The starting design is a nanobody (VHH) that sits against the strands of a TonB family protein from Sphingomonas. Every structure and binding effect described here is computed, and none has been measured.

Target sequence: MNPSIPSEVRKRGISGTAYLVCRVQRNKHLRNCSVLKETPAGSGFGAAALAASPKFRIYPPEVDGKPSDLAWVIVPIEYHFQE

Starting nanobody: QVQLVQSGGGLVQAGGSLRLSCAASVRNYIVAVMGWYRQAPGKQRELVADITLDGGTVYADSGKGRFTISRDNAKNTVYLQMNRLKPEDTAVYYCHAALWNGILRRAWGQGTQVTVSS

Structure prediction before any mutation:
């Protein structure tokens, strides 16, 4: 039927997770975010996570000397229904 | 197992064009990002372009306007169209993929030489 679930369905008591892949910039902003997966499929959590992603700030991975062009990160966002 | 198999490359005169291809043979991974890096002798490996699963692209300044990246998700294959090639583009070009199955894993292709003669 309709595979997309509107964001209001998410607010009405469905829990789930969205996974984004994003490039982390030196100023901690995220760029080029894409939805990798959402559970349940068709829930709309991916779209919600993308819409929120401009507000995210993530320190760039700095463990090693890898160039910034290898700084892709996975961003998991959990949505919990209370009760 | 994960394998990235590249094709294309070779010798071309300045001003010419080449198209690189790279197919990912993977099981149980989402191929989140595919892209191309290059390394000239004595230089560090540098990004050329990458593309996400939904088509978002990033290009390095050196090839911007001349290079176009695309991907065919059904075949897990990424392409790099290189136009108006310059001797400065001479390098070994490596396909790259970011793979995810709960853990992020990176894979590299075998490399292909691109040589641009004047």
């Amino acid at each position: 039927m309709n595979p997309s679930i509107p964001s209001e369905v998410r607010k009405r008591g469905i829990s789930g997770t969205a996974y984004l892949v994003c490039r982390v910039q030196r100023n901690k902003h995220l760029r080029n975010c894409s939805v990798l997966k959402e559970t349940p499929a068709g829930s709309g959590f991916g779209a919600a996570a993308l819409a929120a992603s401009p507000k995210f700030r993530i320190y760039p991975p700095e463990v090693d000397g890898k160039p910034s062009d290898l700084a892709w990160v996975i961003v998991p966002i959990e949505y919990h229904f209370q009760e | 197992q994960v394998q990235l198999v590249q094709s294309g490359g070779g010798l071309v005169q300045a001003g010419g064009s080449l198209r690189l291809s790279c197919a990912a043979s993977v099981r149980n991974y989402i191929v989140a990002v595919m892209g191309w890096y290059r390394q000239a002798p004595g230089k560090q490996r540098e990004l050329v372009a990458d593309i996400t699963l939904d088509g978002g692209t990033v290009y390095a300044d050196s090839g911007k306007g001349r290079f176009t990246i695309s991907r065919d998700n059904a075949k897990n294959t990424v392409y790099l169209q290189m136009n108006r090639l310059k001797p400065e583009d001479t390098a070994v070009y490596y396909c790259h993929a970011a793979l995810w199955n709960g853990i992020l894993r990176r894979a590299w292709g075998q490399g292909t030489q691109v040589t641009v003669s004047s």

Residues are numbered sequentially along each chain, not by an antibody scheme. The binder's CDR1 rests on target Val21, Leu36 and Trp72, while CDR3 lays Trp100 across target Tyr19, Leu36 and Ile74. In CDR2, Thr52 and Asp54 hydrogen-bond to target Ser34, and Asp50 forms a salt bridge with target Arg23 and a hydrogen bond with target Trp72. The framework's Tyr37 and Trp108 lean on target Leu70.

Each trial swaps binder residues in the reference, meaning the best design so far.

## Trial 1: Val33Met/Leu104Gln/Arg106Phe

Val33 rests on target Trp72, Leu104 lies against target Ile74, and Arg106 hydrogen-bonds to the backbone of target Leu70. Replacing them together is expected to hurt, so the start remains the reference. The variant cannot be placed reliably on the target, leaving no contacts to explain which swap matters.

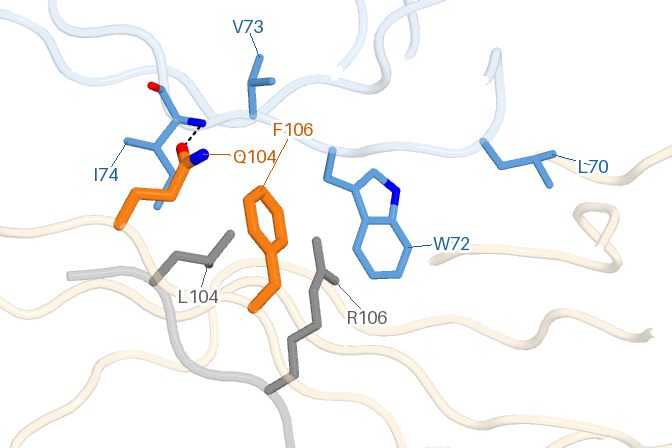
Leu104Gln/Arg106Phe near target Leu70, Trp72 and Ile74, with old side chains gray, new ones orange and target residues blue. Each close-up shows one of several predicted models, with close polar atoms joined by dashes; only those that persist from model to model count as bonds in the text.

## Trial 2: Val33Thr/Arg106Pro

Threonine puts a hydroxyl where valine meets target Trp72, and proline replaces the arginine bonded to target Leu70. The pair is expected to hurt and is dropped. No dependable binding geometry emerges. Added polarity or proline's constraint on the backbone could be responsible.

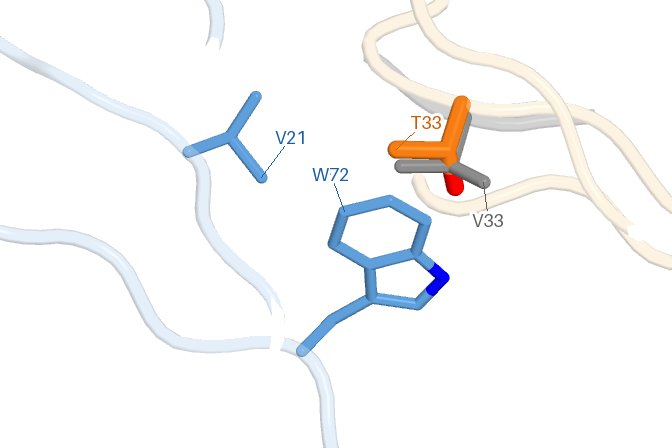
Val33Thr beside target Val21 and Trp72.

## Trial 3: Asn28Asp/Asp54Gly/Ala98Leu

Asn28 and Ala98 have no lasting contact with the target, while Asp54 touches and hydrogen-bonds to target Ser34. The combination is expected to help greatly and becomes the reference.

Leu98 now reaches target Trp72, and Gly54 only grazes target Ser34. Binder Leu53 gains contact with target Leu36, and binder Val58 with target Arg23 and Trp72. The Asp50 salt bridge and the framework contacts with target Leu70 disappear. Better nonpolar coverage of the tryptophan may outweigh those losses, though no swap can take the credit alone.

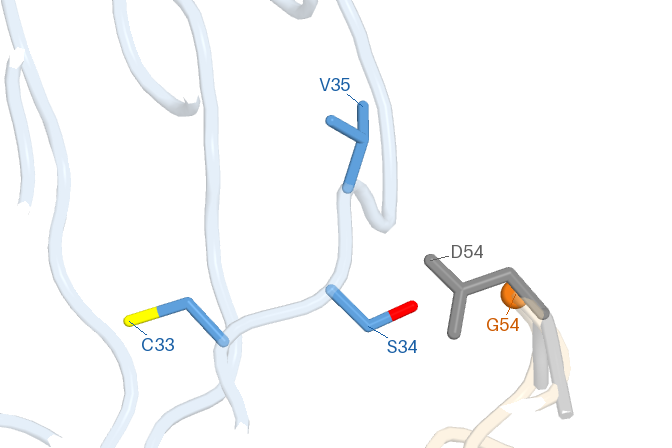
Asp54Gly alongside target Cys33, Ser34 and Val35.

## Trial 4: Thr52Asp/Val58Ile/Leu104Phe

Thr52 hydrogen-bonds to target Ser34 and touches target Trp72. Val58 sits among target Arg23, Asn32 and Trp72, and Leu104 meets target Ile74. These swaps are expected to hurt badly, and the reference stands. The variant has no trustworthy placement. Burying a charge at position 52 is one possible cost, and crowding by the larger side chains is another.

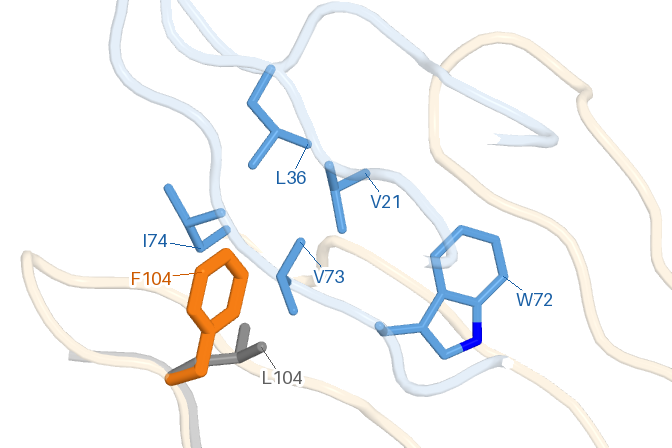
Leu104Phe, with the variant laid onto the earlier design's pose, near target Val21, Leu36, Trp72 and Ile74.

## Trial 5: Ile30Leu

In the reference, Ile30 of CDR1 leans on target Lys37. Changing it to leucine is expected to help, and the swap is carried forward. Leu30 touches both Leu36 and Lys37 on the target. Leucine is the same size as isoleucine but branches farther from the backbone, which may let it settle more comfortably on this strand.

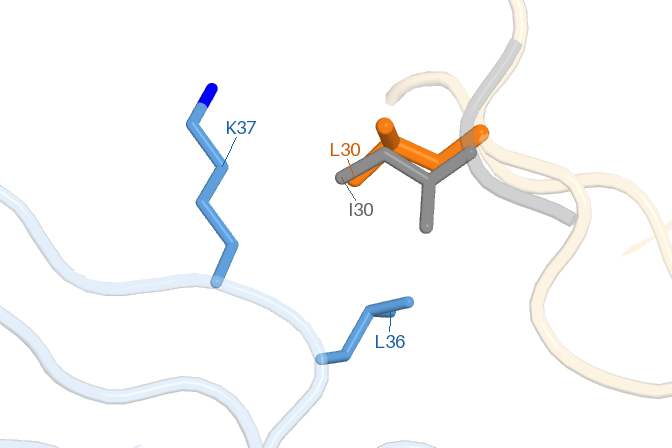
Ile30Leu next to target Leu36 and Lys37.

## Trial 6: Val58Glu

A negative charge replaces the valine lying against target Arg23, Asn32 and Trp72. This is expected to hurt severely, so valine stays.

Glu58 forms salt bridges with target Arg23 and Arg31, and binder Asp50 regains its own with Arg23. However, valine's packing is gone, and binder Leu30 loses target Lys37. Charged groups give up favorable interactions with water when they pair, so the bridges probably cannot repay the lost nonpolar fit.

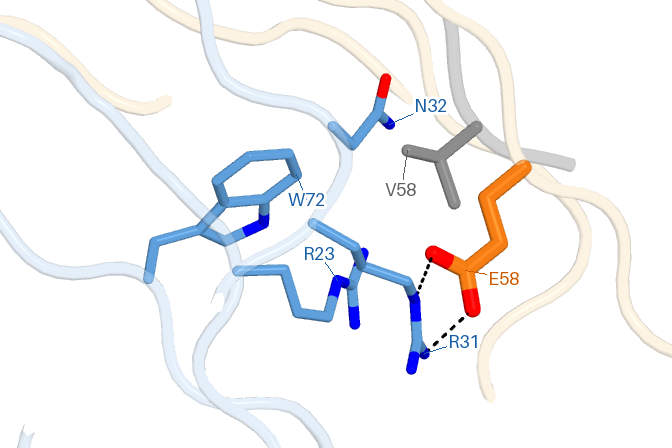
Val58Glu among target Arg23, Arg31, Asn32 and Trp72.

## Trial 7: Leu30Arg/Gly54Lys/Trp100Phe

Leu30 contacts target Leu36 and Lys37, Gly54 brushes target Ser34 and Val35, and Trp100 spans target Tyr19, Leu36 and Ile74. Together the swaps are expected to hurt greatly, and none is kept. The modelled complex is too uncertain to read contacts from. A smaller ring at position 100 might cover less of the hydrophobic patch, or lysine might fit poorly where glycine was.

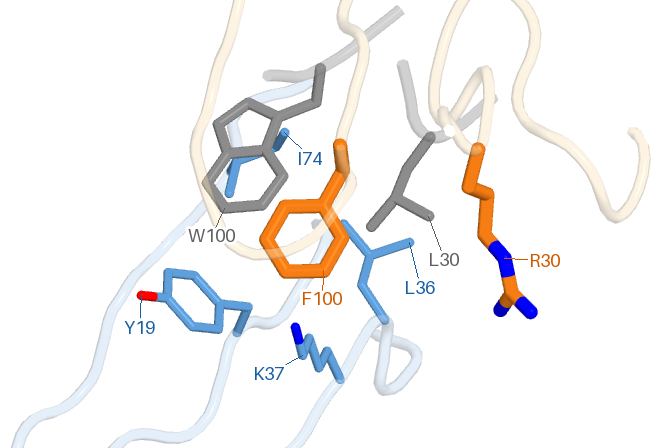
Trp100Phe/Leu30Arg with target Tyr19, Leu36, Lys37 and Ile74.

## Trial 8: Leu30Val/Leu104Ile

The leucines touching target Leu36 and Lys37 (position 30) and target Ile74 (position 104) give way to side chains that branch near the backbone. The change is expected to hurt substantially and is set aside. Ile104 keeps its partner, but Val30 only skims target Leu36. That suggests valine is too short, although Ile104 may contribute too.

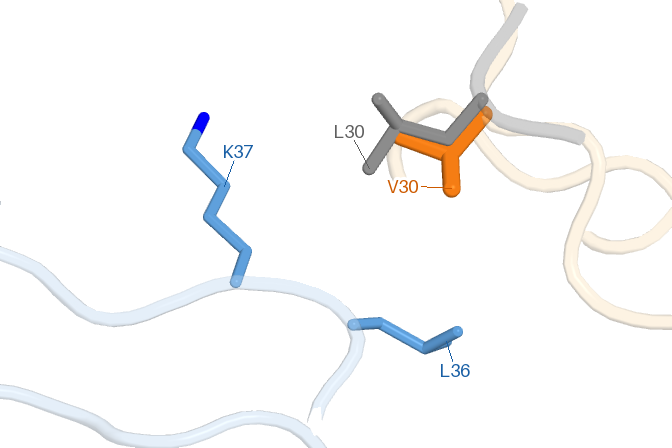
Leu30Val beside target Leu36 and Lys37.

## Trial 9: Tyr29Glu/Gly56Val

Neither Tyr29 in CDR1 nor Gly56 in CDR2 touches the target consistently. Swapping both is expected to help, making this the new reference. Val56 now lies against target Asn32 and Ser34, while Glu29 still has no steady partner. The added packing is the more visible explanation, but an indirect effect of the glutamate cannot be excluded.

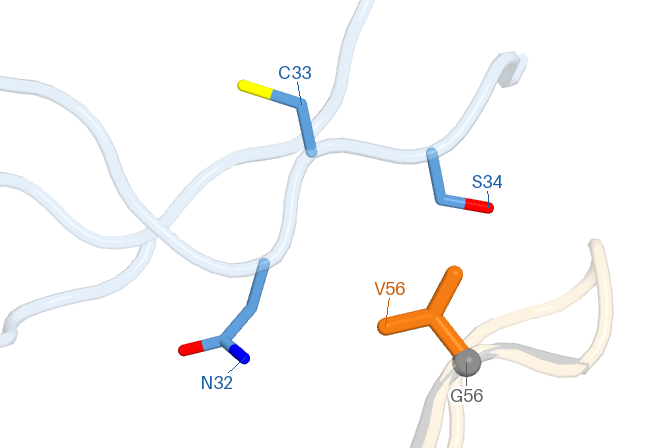
Gly56Val near target Asn32, Cys33 and Ser34.

## Trial 10: Val58Tyr

An aromatic ring takes valine's place among target Arg23, Asn32 and Trp72. It is expected to hurt a great deal, and the reference holds.

Tyr58 makes only glancing contact with target Arg23, Asn32 and Leu70, and loses Trp72. The ring seems too large for the space. Binder Asp50 recovers its salt bridge and the Gly54 backbone hydrogen-bonds to target Ser34, apparently without making up the difference.

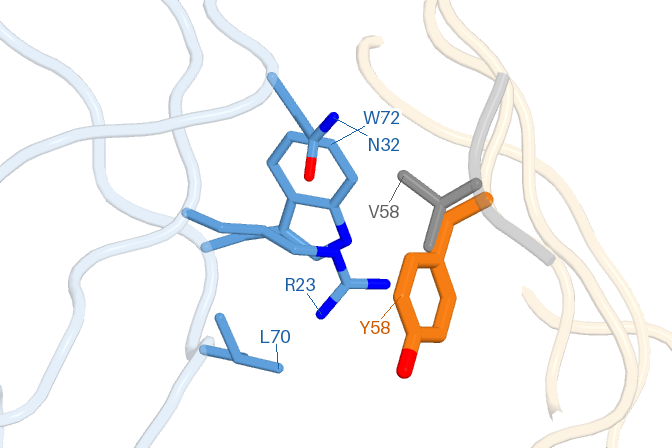
Val58Tyr with target Arg23, Asn32, Leu70 and Trp72.

## Trial 11: Thr52Asn/Val58Ile

Thr52 touches target Val21, Ser34 and Trp72 and hydrogen-bonds to the serine, while Val58 meets target Arg23, Asn32 and Trp72. These swaps are expected to hurt and are not adopted.

Ile58 keeps valine's partners. Asn52 retains the hydrogen bond and adds one to the backbone of target Asn32, but neither it nor binder Val56 now fits closely against Ser34. The larger residues may loosen CDR2's seating.

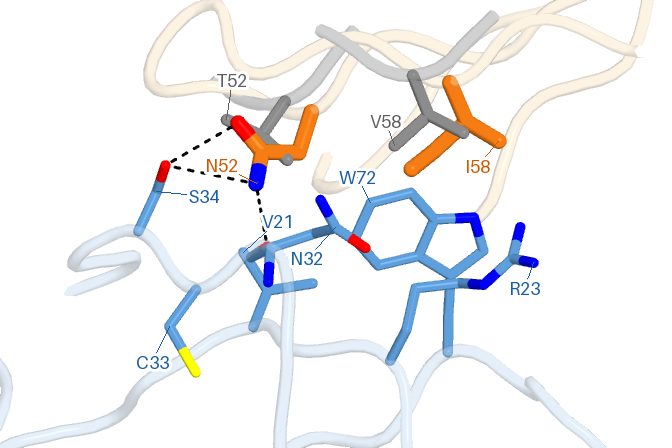
Thr52Asn/Val58Ile facing target Val21, Arg23, Asn32, Ser34 and Trp72.

## Trial 12: Leu30Ile/Leu53Ile

Both leucines rest on target Leu36, and Leu30 also reaches target Lys37. The isoleucines are expected to hurt, so the leucines remain. Each position keeps its partners, while binder Ala32 gains target Val21 and binder Val56 loses target Ser34. These contacts explain little, though the result agrees with the earlier preference for leucine over isoleucine at position 30.

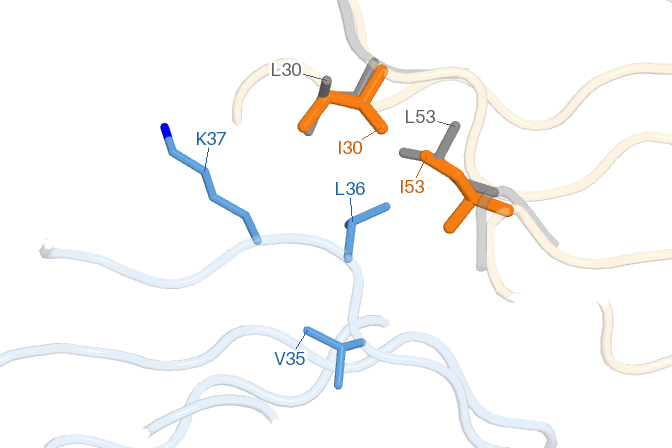
Leu30Ile/Leu53Ile along target Val35, Leu36 and Lys37.

## Trial 13: Asp50Trp

Asp50 both touches target Trp72 and hydrogen-bonds to it. Tryptophan here is expected to hurt sharply and is discarded. Trp50 still contacts the target's ring, but the hydrogen bond is lost. This site probably suits a small side chain that can accept a bond from the indole NH, and tryptophan's bulk may add to the cost.

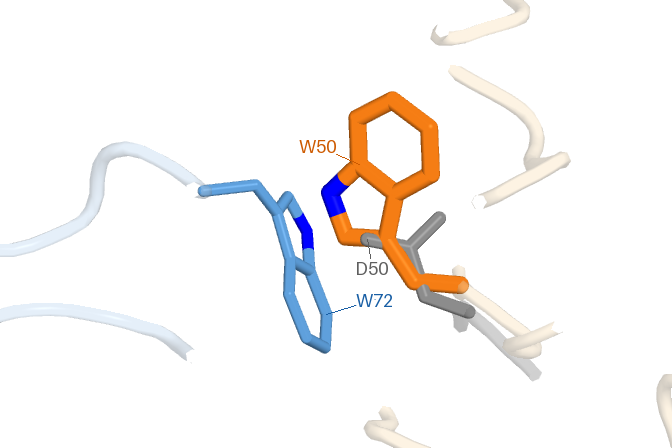
Asp50Trp against target Trp72.

## Trial 14: Gly55Leu/Val58Leu/Leu98Val

Gly55 lightly touches target Ser34, Val58 contacts target Arg23, Asn32 and Trp72, and Leu98 rests on that same tryptophan. The set is expected to hurt heavily, leaving the reference unchanged.

Leu55 finds no stable partner, Leu58 keeps only target Arg23, and Val98 still meets target Trp72. Binder Thr52 loses its packing against target Ser34, although Ala32 gains target Val21. A poorer CDR2 fit is plausible, but the effects cannot be separated.

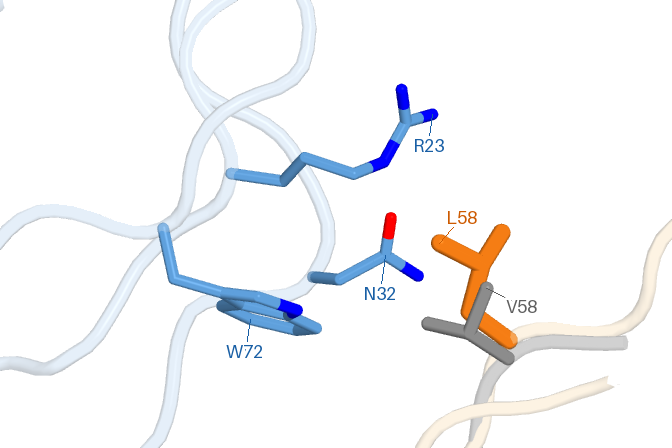
Val58Leu near target Arg23, Asn32 and Trp72.

## Trial 15: Leu30Met/Asp50Val/Val58Leu

Leu30 lies on target Leu36 and Lys37, Asp50 bonds to target Trp72, and Val58 touches target Arg23, Asn32 and Trp72. This trial is expected to hurt greatly and goes no further.

Met30 retains only target Leu36, Val50 touches the tryptophan without a hydrogen bond, and Leu58 again keeps only target Arg23. Any of these losses could matter, and new contacts from framework Tyr37 and His96 to target Leu70 do not appear to compensate.

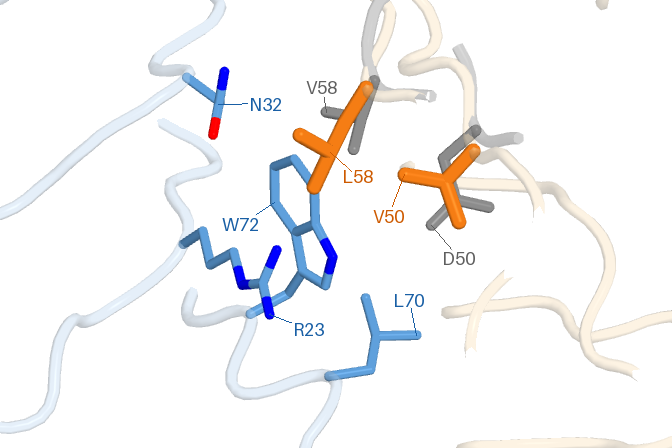
Val58Leu/Asp50Val with target Arg23, Asn32, Leu70 and Trp72.

## Trial 16: Leu30Arg

Arginine, now on its own, replaces the leucine on target Leu36 and Lys37. It is expected to make little difference, and the reference keeps leucine.

Arg30 touches both residues and hydrogen-bonds to the Leu36 backbone, while binder Trp100 gains contact with target Lys37. Repulsion between the arginine and that lysine may cancel these gains. The large loss in trial 7 therefore probably involved Gly54Lys, Trp100Phe or both.

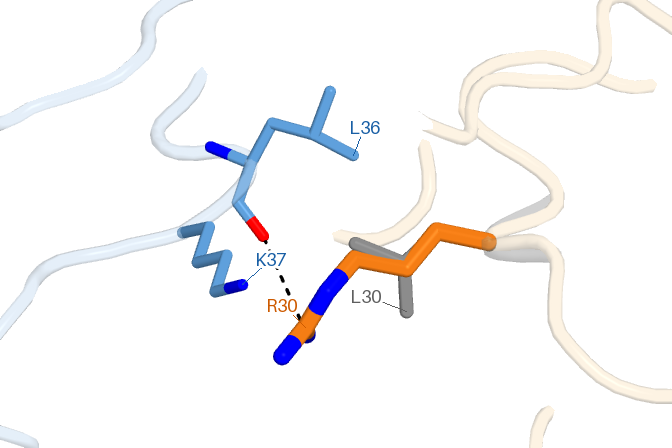
Leu30Arg beside target Leu36 and Lys37.

## What this target wants

The best design is the reference from trial 9, carrying Asn28Asp/Tyr29Glu/Ile30Leu/Asp54Gly/Gly56Val/Ala98Leu. Together these swaps are expected to help greatly relative to the start, and the interface is predicted with confidence.

Final nanobody: QVQLVQSGGGLVQAGGSLRLSCAASVRDELVAVMGWYRQAPGKQRELVADITLGGVTVYADSGKGRFTISRDNAKNTVYLQMNRLKPEDTAVYYCHALLWNGILRRAWGQGTQVTVSS

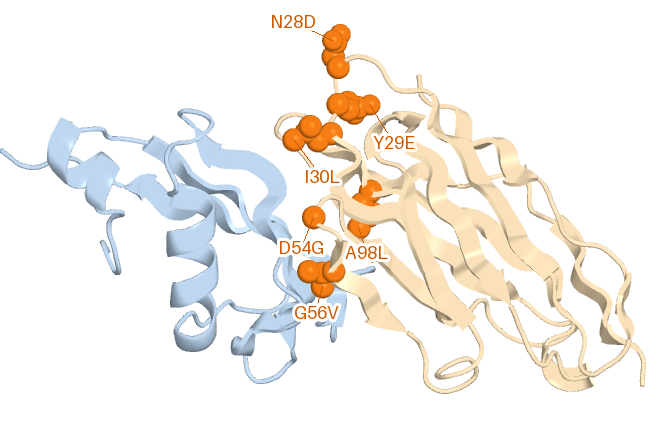
The whole final complex, with the target pale blue, the binder pale orange and side chains that differ from the start as orange spheres.

The predictions favor surrounding target Trp72 with binder Val33, Asp50, Thr52, Val58 and Leu98. The clearest preferences are for compact, nonpolar valine at position 58 and a small hydrogen-bond acceptor at 50. Binder Thr52 and Val56 also hold CDR2 against target Ser34, next to glycines at 54 and 55, though these positions were only changed in combinations.

Target Leu36 and its neighbors are covered by binder Leu30, Ala32, Leu53, Trp100 and Leu104. Position 30 appears to prefer reach without branching near the backbone, with leucine and arginine faring about equally.

The predictions argue against a negative charge or a large ring at 58, a bulky aromatic at 50, and probably a short side chain at 30. Above all, they disfavor trading close packing around target Trp72 for extra salt bridges.